The target is an ASCH domain-containing protein from Microcystis.

Target sequence: MLHKTILMSIKPKYVEKILKGEKTAEFRRSMYSSIKKGDQVFIYSSSPQKALVGKFIIDEIINDTVENLWKLKGKEGCISYEEFMNYYDGISSGHCLVLKEIITFSAPIKLEELRSQIVNFRVPQSCRYLRPDEIEIFFKIPIASSSKKSLDTIIRY

Starting minibinder sequence: QKKMTDKEQLKEAKRLLKEAEEAENDPEKQAEVKKKMKEFLYEHLKETGSDALLEMVKNGELSAKALVKDVKEAYEQLKEELGLDDDDFDDDDN

Computed backbone of the complex, before any changes:
């Protein structure tokens, strides 16, 4: 089975809003053409936090002009129009990931710890796919919130 | 191509950002620094596995302003990798 998992770098102020459930749309200038609904994304909160903090599932991918992205998801992006337009300055089209099943890890995993456990761990610029060895470690991280699948299982047992 | 260390990449990014600022009103220098930024980003993004952004750089879709933003992000990511985030690295060319 072809299984791809993404590691995404996000600024701490937006990470906070994602983990609170306030921000449900993530804007990007570039994105993999192969990315699809249901793909797993792990959140690396960049400086000053410098930690892996949670994950989400992609619910929808919108590829459109910058103008239309703002019209469709500007509110859910939790970003001012000024910041949004500055982010896209010089670019006419972009991508929006609609987030679901947002999960916070029980504790942040600091960059130093990631480096100690993962050979040649690199923080991505924007995003990257995880290697198989990274996936093995990342999916063992304890979570503070249950996924929907885990919640259903817990309830029935 | 030759493989730069993270420290060498950090210095190159800093140099390119300064060069881009100095070229602001010089079209010939802007074209030169744009080419250098694309070359730097190509190597940096390839090494970090940042394939989506790499494709944008390869296709030549990014303006000089967009390239400056990407080099700034590479610079900040490299500082983070090297543990220099709170360093008095405040160089005057930020």
């Amino acid at each position: 089975m072809l299984h791809k998992t993404i590691l995404m770098s996000i600024k701490p102020k937006y990470v906070e809003k994602i983990l609170k459930g306030e921000k449900t749309a993530e804007f990007r200038r570039s994105m993999y053409s192969s990315i699809k609904k249901g793909d797993q994304v792990f959140i690396y909160s960049s400086s000053p936090q410098k930690a892996l903090v949670g994950k989400f599932i992609i619910d929808e991918i919108i590829n459109d002009t910058v103008e239309n992205l703002w019209k469709l998801k500007g509110k859910e992006g939790c970003i001012s129009y000024e910041e949004f337009m500055n982010y896209y300055d010089g670019i006419s089209s972009g991508h929006c990931l609609v987030l679901k099943e947002i999960i916070t890890f029980s504790a942040p995993i600091k960059l130093e710890e990631l480096r100690s456990q993962i050979v040649n761990f690199r923080v991505p610029q924007s995003c990257r796919y995880l290697r198989p060895d990274e996936i093995e470690i990342f999916f063992k991280i304890p979570i503070a919130s249950s996924s929907k699948k885990s919640l259903d299982t817990i309830i029935r047992y | 191509q030759k493989k730069m260390t993270d420290k060498e990449q950090l210095k190159e990014a800093k140099r390119l950002l300064k060069e881009a600022e100095e070229a602001e009103n010089d079209p010939e220098k802007q074209a030169e620094v744009k080419k250098k930024m694309k070359e730097f980003l190509y190597e940096h993004l390839k090494e970090t596995g940042s394939d989506a952004l790499l494709e944008m750089v390869k296709n030549g879709e990014l303006s000089a302003k967009a390239l400056v933003k990407d080099v700034k992000e590479a610079y900040e990511q490299l500082k983070e990798e090297l543990g220099l985030d709170d360093d008095d690295f405040d160089d005057d060319d930020n």

All structures and outcomes described here are computed predictions, and none has been confirmed by experiment.

## Variant 1: position 48

Problem: What does the replacement p.Thr48Leu, in the binder's second helix, do to the starting design?

Solution: The model makes this variant far less likely to bind, so the starting design remains the baseline. Thr48 only grazes target Arg122, Val123, Gln125 and Arg128, yet with leucine the binder cannot be placed reliably. A larger, wholly nonpolar side chain may fit poorly against this mostly polar patch.

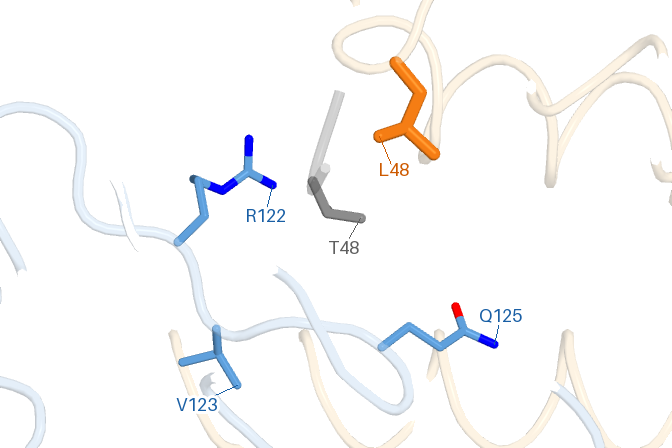
The p.Thr48Leu variant is laid onto the baseline pose near target Arg122, Val123 and Gln125, with the old side chain gray, the new one orange and target residues blue. Each close-up shows one of several predicted models, with close polar atoms joined by dashes; some don't hold up in repeat predictions, and the text doesn't count them.

## Variant 2: position 41

Problem: How does the binder fare with p.Leu41Val, a shorter hydrophobic side chain in helix 2?

Solution: It is less likely to bind than the baseline, by the model. Leu41 has no consistent contact with the target, so contacts do not explain why the binding mode becomes uncertain. Valine is smaller and less suited to helices, and may disturb the binder's own fold.

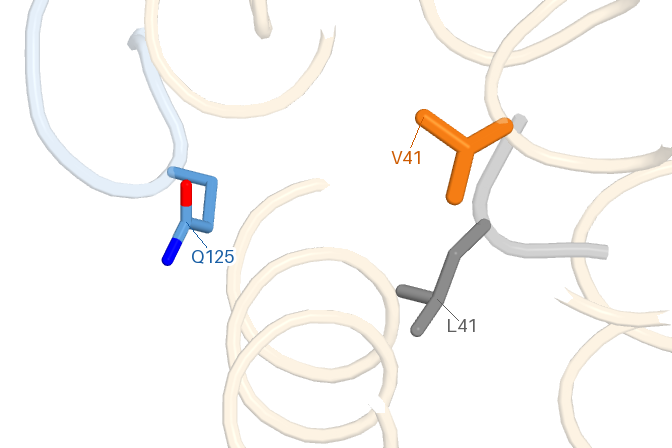
The replacement p.Leu41Val is shown with target Gln125.

## Variant 3: position 53

Problem: The replacement p.Leu53Tyr puts an aromatic ring in binder helix 3. What follows?

Solution: Predicted binding becomes far less likely. In the baseline, Leu53 rests against target Gln125, whereas the tyrosine variant finds no dependable position on the target. The rigid ring and its hydroxyl may be too bulky for the space leucine fills.

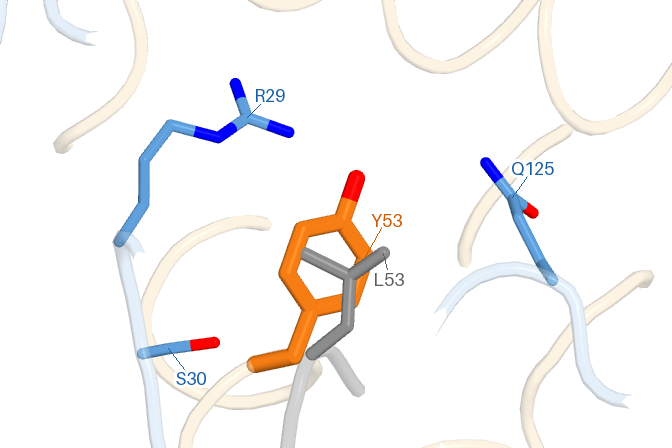
Target Arg29, Ser30 and Gln125 are drawn around p.Leu53Tyr.

## Variant 4: position 81

Problem: What happens when p.Glu81Ile exchanges an acid for a hydrophobic residue in binder helix 4?

Solution: The variant is far less likely to bind, according to the model. Glu81 forms salt bridges with target Arg115 and Arg122, along with backbone-mediated hydrogen bonds to Arg115 and Val123. With isoleucine, no convincing complex emerges, probably because nothing replaces the negative charge that paired with these arginines.

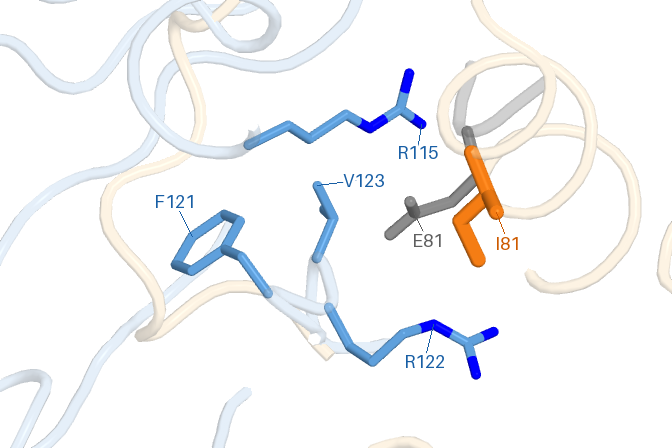
The p.Glu81Ile variant is laid onto the baseline pose beside target Arg115, Phe121, Arg122 and Val123.

## Variant 5: position 65

Problem: How does p.Lys65Asn, which removes a positive charge from binder helix 4, compare with the baseline?

Solution: The model finds it about equally likely to bind, and the baseline stays. Lys65 lies against target Asp89 and forms a salt bridge with it, while Asn65 hardly reaches that residue. Elsewhere, the backbone of binder Leu53 gains a hydrogen bond to target Ser30. The salt bridge seems dispensable, or its loss may be offset.

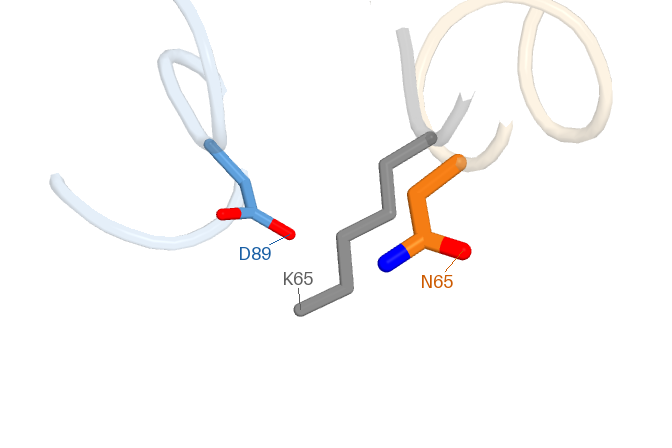
The replacement p.Lys65Asn appears beside target Asp89.

## Variant 6: position 65

Problem: What if p.Lys65Asp reverses the charge at the same binder position?

Solution: Binding is less likely than for the baseline, by the model. The salt bridge to target Asp89 disappears, and Asp65 only brushes target Gly90. Binder Leu62 loses its contact with target Ile91, although binder Ser63 gains a hydrogen bond to the Gly90 backbone. Since neutral asparagine is tolerated, repulsion from Asp89 is a more plausible cause than the missing salt bridge alone.

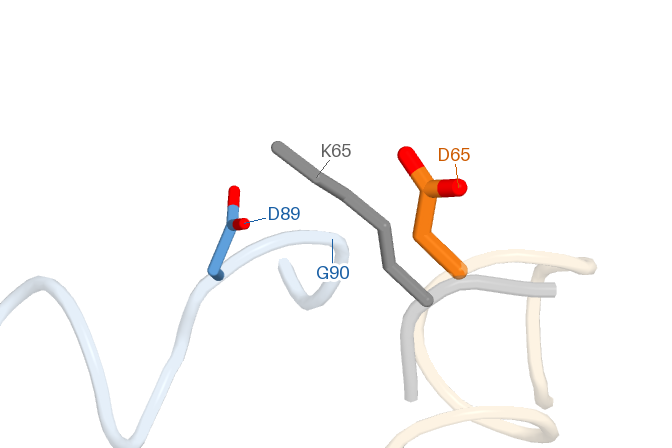
Target Asp89 and Gly90 are shown with p.Lys65Asp.

## Variant 7: position 52

Problem: What is the effect of enlarging a side chain in binder helix 3 with p.Ala52Ile?

Solution: The predicted likelihood of binding is essentially unchanged, and the replacement is not kept. Like alanine, isoleucine sits against target Ser30, Met31 and Tyr32. Elsewhere, hydrogen bonds from binder Ser50 to target Gln125 and from binder Lys69 to the target Asn86 side chain drop out, as does binder Leu62's contact with target Ile91. The extra bulk appears to be accommodated without net benefit.

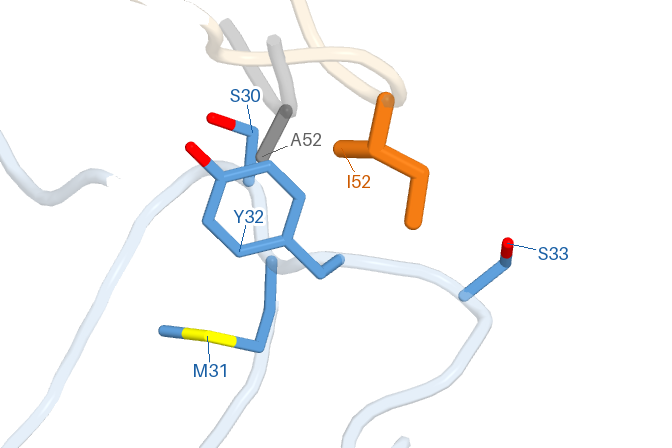
The replacement p.Ala52Ile is drawn with target Ser30, Met31, Tyr32 and Ser33.

## Variant 8: position 50

Problem: How does p.Ser50Leu, in the loop between binder helices 2 and 3, turn out?

Solution: By the model, this variant is far less likely to bind than the baseline. Ser50 hydrogen-bonds to the backbone of target Gln125, and with leucine the binder's placement becomes unreliable. Leucine's side chain cannot form hydrogen bonds, and it may also crowd the target's polar backbone.

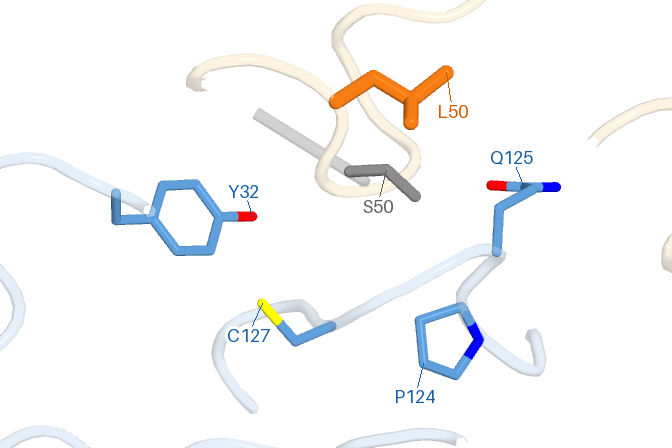
Target Tyr32, Pro124, Gln125 and Cys127 accompany p.Ser50Leu.

## Variant 9: position 70

Problem: The replacement p.Asp70Gly removes a side chain from binder helix 4. How does the design respond?

Solution: Its modelled chance of binding falls sharply. Asp70 forms a salt bridge with target Arg29, and its backbone hydrogen-bonds to target Gln125. The glycine variant has no well-defined binding mode. Both the lost charge pair and glycine's tendency to loosen helices could contribute.

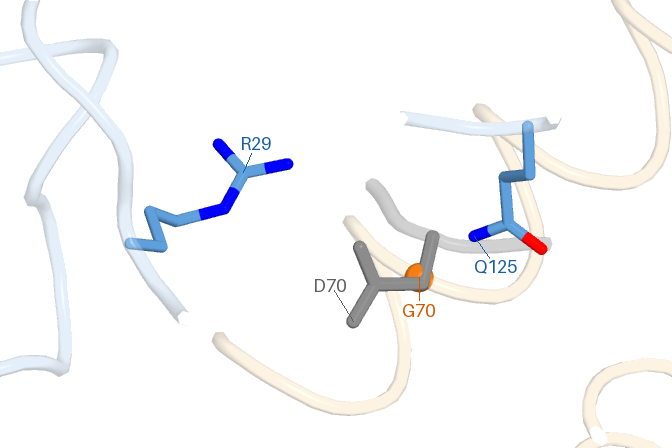
The replacement p.Asp70Gly is shown with target Arg29 and Gln125.

## Variant 10: position 45

Problem: What comes of introducing an acid into binder helix 2 with p.Leu45Asp?

Solution: The model judges binding far less likely than for the baseline. Leu45 presses against target Gln125, but with aspartate the complex is no longer predicted with confidence. A short, charged side chain probably cannot supply the same packing, and it is costly to shield from water.

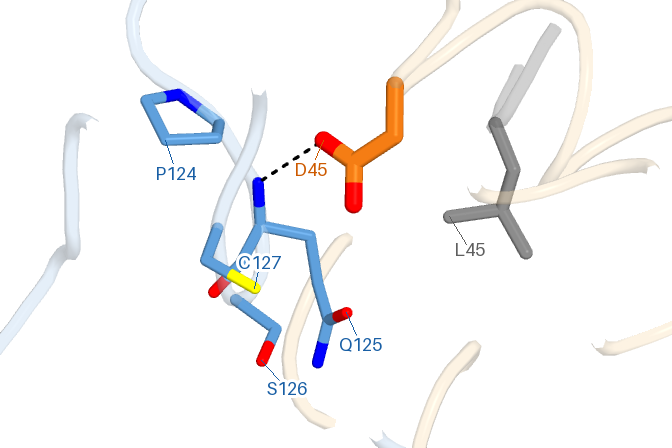
Target Pro124, Gln125, Ser126 and Cys127 are drawn near p.Leu45Asp.

## Variant 11: position 79

Problem: How does p.Lys79Leu, a change from charged to hydrophobic late in binder helix 4, affect the design?

Solution: The variant is more likely to bind, by the model, and becomes the baseline. Neither lysine nor leucine holds a steady contact with the target, so the effect is presumably indirect, perhaps through the way helix 4 settles.

Binder Glu80 gains packing against target Val123, as does binder Glu81 against target Arg122, and binder Ser63 hydrogen-bonds to the backbone of target Gly90. Meanwhile, binder Ala52, Leu53 and Met56 lose packing with target Ser30, Gln125 and Arg29, respectively. These mixed shifts give no clear explanation.

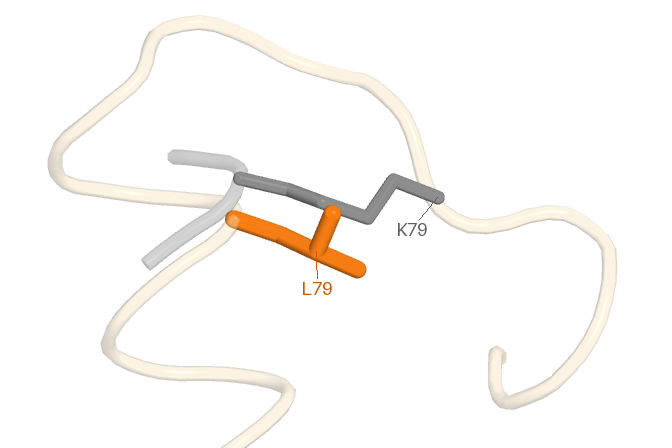
The replacement p.Lys79Leu is shown with no target residue near enough to draw.

## Variant 12: position 83

Problem: With Leu79 in place, what does p.Gly83Asp do in the loop after binder helix 4?

Solution: Predicted binding becomes more likely, and this variant is the new baseline. Gly83 only skims target Lys50, whereas Asp83 forms a salt bridge with it. The backbone of binder Glu80 also gains a hydrogen bond to that lysine, and binder His44 comes to rest against target Gln125. The added charge pair is the likeliest reason for the gain.

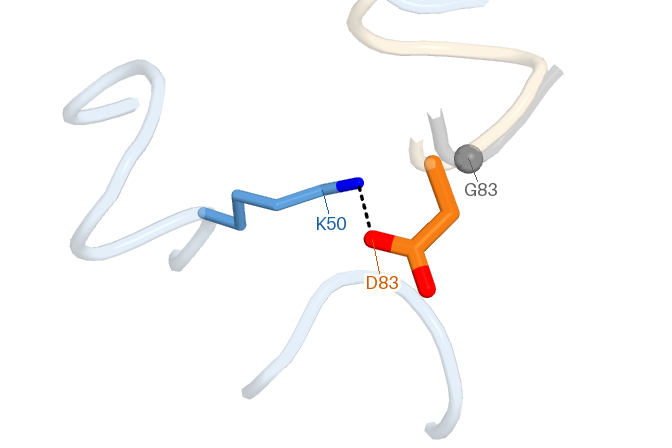
The replacement p.Gly83Asp appears beside target Lys50.

## Variant 13: position 50

Problem: The baseline now carries Leu79 and Asp83. What results from p.Ser50Asp in the loop after binder helix 2?

Solution: The model rates the variant more likely to bind, so Asp50 joins the baseline. At this stage, Ser50 hydrogen-bonds to the backbone of target Gln125 and Cys127. Aspartate keeps those bonds, adds one to the backbone of target Ser126, and fits against target Pro124 and Gln125. A carboxylate can accept hydrogen bonds from several backbone NH groups at once, which probably suits this stretch.

Elsewhere, binder Met56 gains packing with target Arg29 and Ile91, and the backbone of binder Ala74 bonds to Gln125. Packing is lost between binder His44 and Gln125, and between binder Lys69 and target Arg29 and Tyr87.

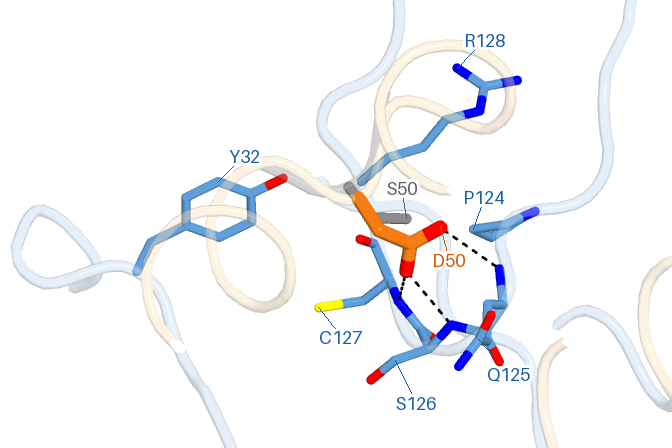
Target Tyr32, Pro124, Gln125, Ser126, Cys127 and Arg128 are drawn around p.Ser50Asp.

## Variant 14: position 50

Problem: How does p.Asp50Leu, in the same binder loop, compare with this baseline?

Solution: It is far less likely to bind, in the model's estimate. Aspartate's hydrogen bonds to the target backbone from Gln125 to Cys127 give way to a glancing contact with Gln125. Binder His44 and Ala74 also lose their hydrogen bonds to Gln125, and binder Ala66 parts from target Ile91, though binder Gln77 gains a bond to the backbone of target Pro124. Leucine fares badly in place of both serine and aspartate, suggesting that this position needs a small hydrogen-bonding side chain.

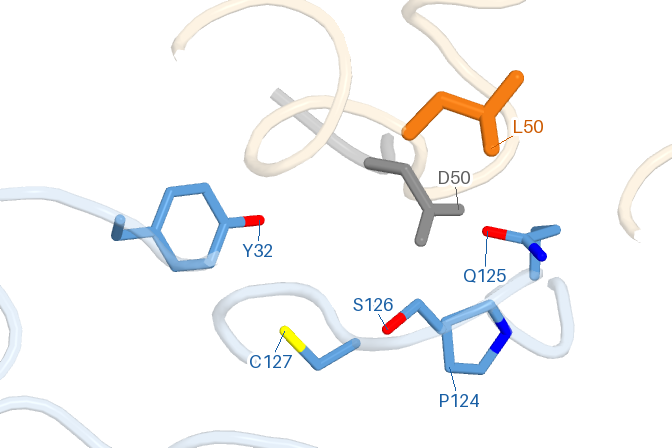
The replacement p.Asp50Leu is shown with target Tyr32, Pro124, Gln125, Ser126 and Cys127.

## Variant 15: position 47

Problem: What happens when p.Glu47Asp shortens an acidic side chain in binder helix 2?

Solution: Binding is about as likely as before, by the model, and the baseline keeps Glu47. Either acid makes only marginal contact with target Arg122. With the charge preserved, side-chain length seems to matter little here.

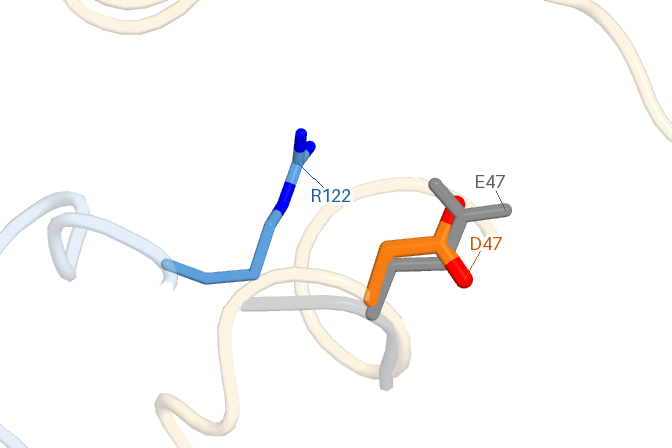
Target Arg122 is drawn beside p.Glu47Asp.

## Variant 16: position 53

Problem: What is the effect of p.Leu53Asp, which places a negative charge in binder helix 3?

Solution: The model finds the variant far less likely to bind, and the baseline stands. Leu53 nestles against target Ser30 and Gln125, while aspartate leaves the binder without a trustworthy placement. Since tyrosine also does poorly, the site appears to favor a nonpolar side chain of about leucine's size.

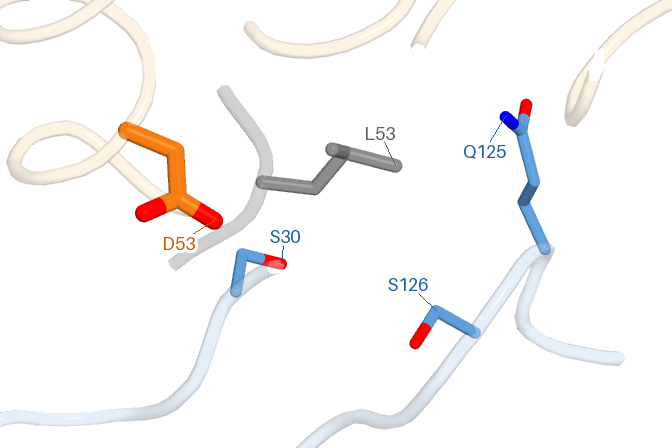
The p.Leu53Asp variant is laid onto the baseline pose near target Ser30, Gln125 and Ser126.

## The final design

The best design carries p.Ser50Asp, p.Lys79Leu and p.Gly83Asp. By the model, it is far more likely to bind than the starting design, and its interface is predicted with confidence.

Final sequence: QKKMTDKEQLKEAKRLLKEAEEAENDPEKQAEVKKKMKEFLYEHLKETGDDALLEMVKNGELSAKALVKDVKEAYEQLLEELDLDDDDFDDDDN

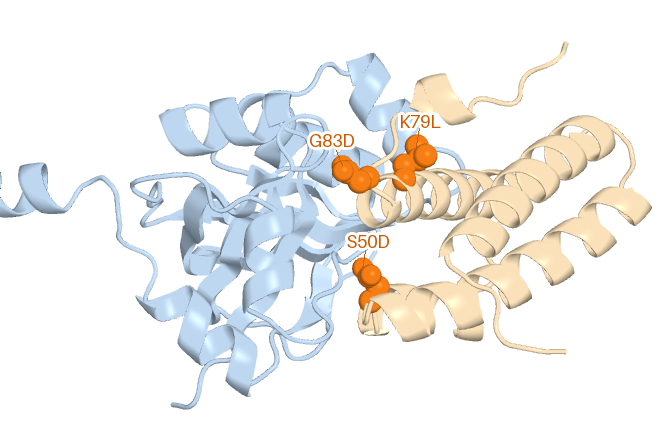
The whole final complex is shown with the target pale blue, the binder pale orange and the side chains from p.Ser50Asp, p.Lys79Leu and p.Gly83Asp as orange spheres.

## What this target wants from a binder

The predictions favor an interface built around target Gln125 and its neighboring backbone. Of the residues tried at binder position 50, aspartate serves this stretch best, with leucines at 45 and 53 packing against Gln125. Binder His44, Glu73, Ala74 and Gln77 also contact that glutamine, though no variant tests them.

Around this center, the model favors binder acids facing the target's basic residues: Asp70 with Arg29, Glu81 with Arg115 and Arg122, and Asp83 with Lys50. Binder Glu80, also untested, hydrogen-bonds to target Tyr44 and Ser47. Away from direct contact, leucine is preferred over lysine at binder position 79 and over valine at 41. The binder tolerates Asp47, Ile52 or Asn65 without predicted gain.

The predictions argue against leucine at binder positions 48 and 50, aspartate at 45 and 53, and tyrosine at 53. They also disfavor giving up the acids at 70 and 81, or placing one at 65, close to target Asp89.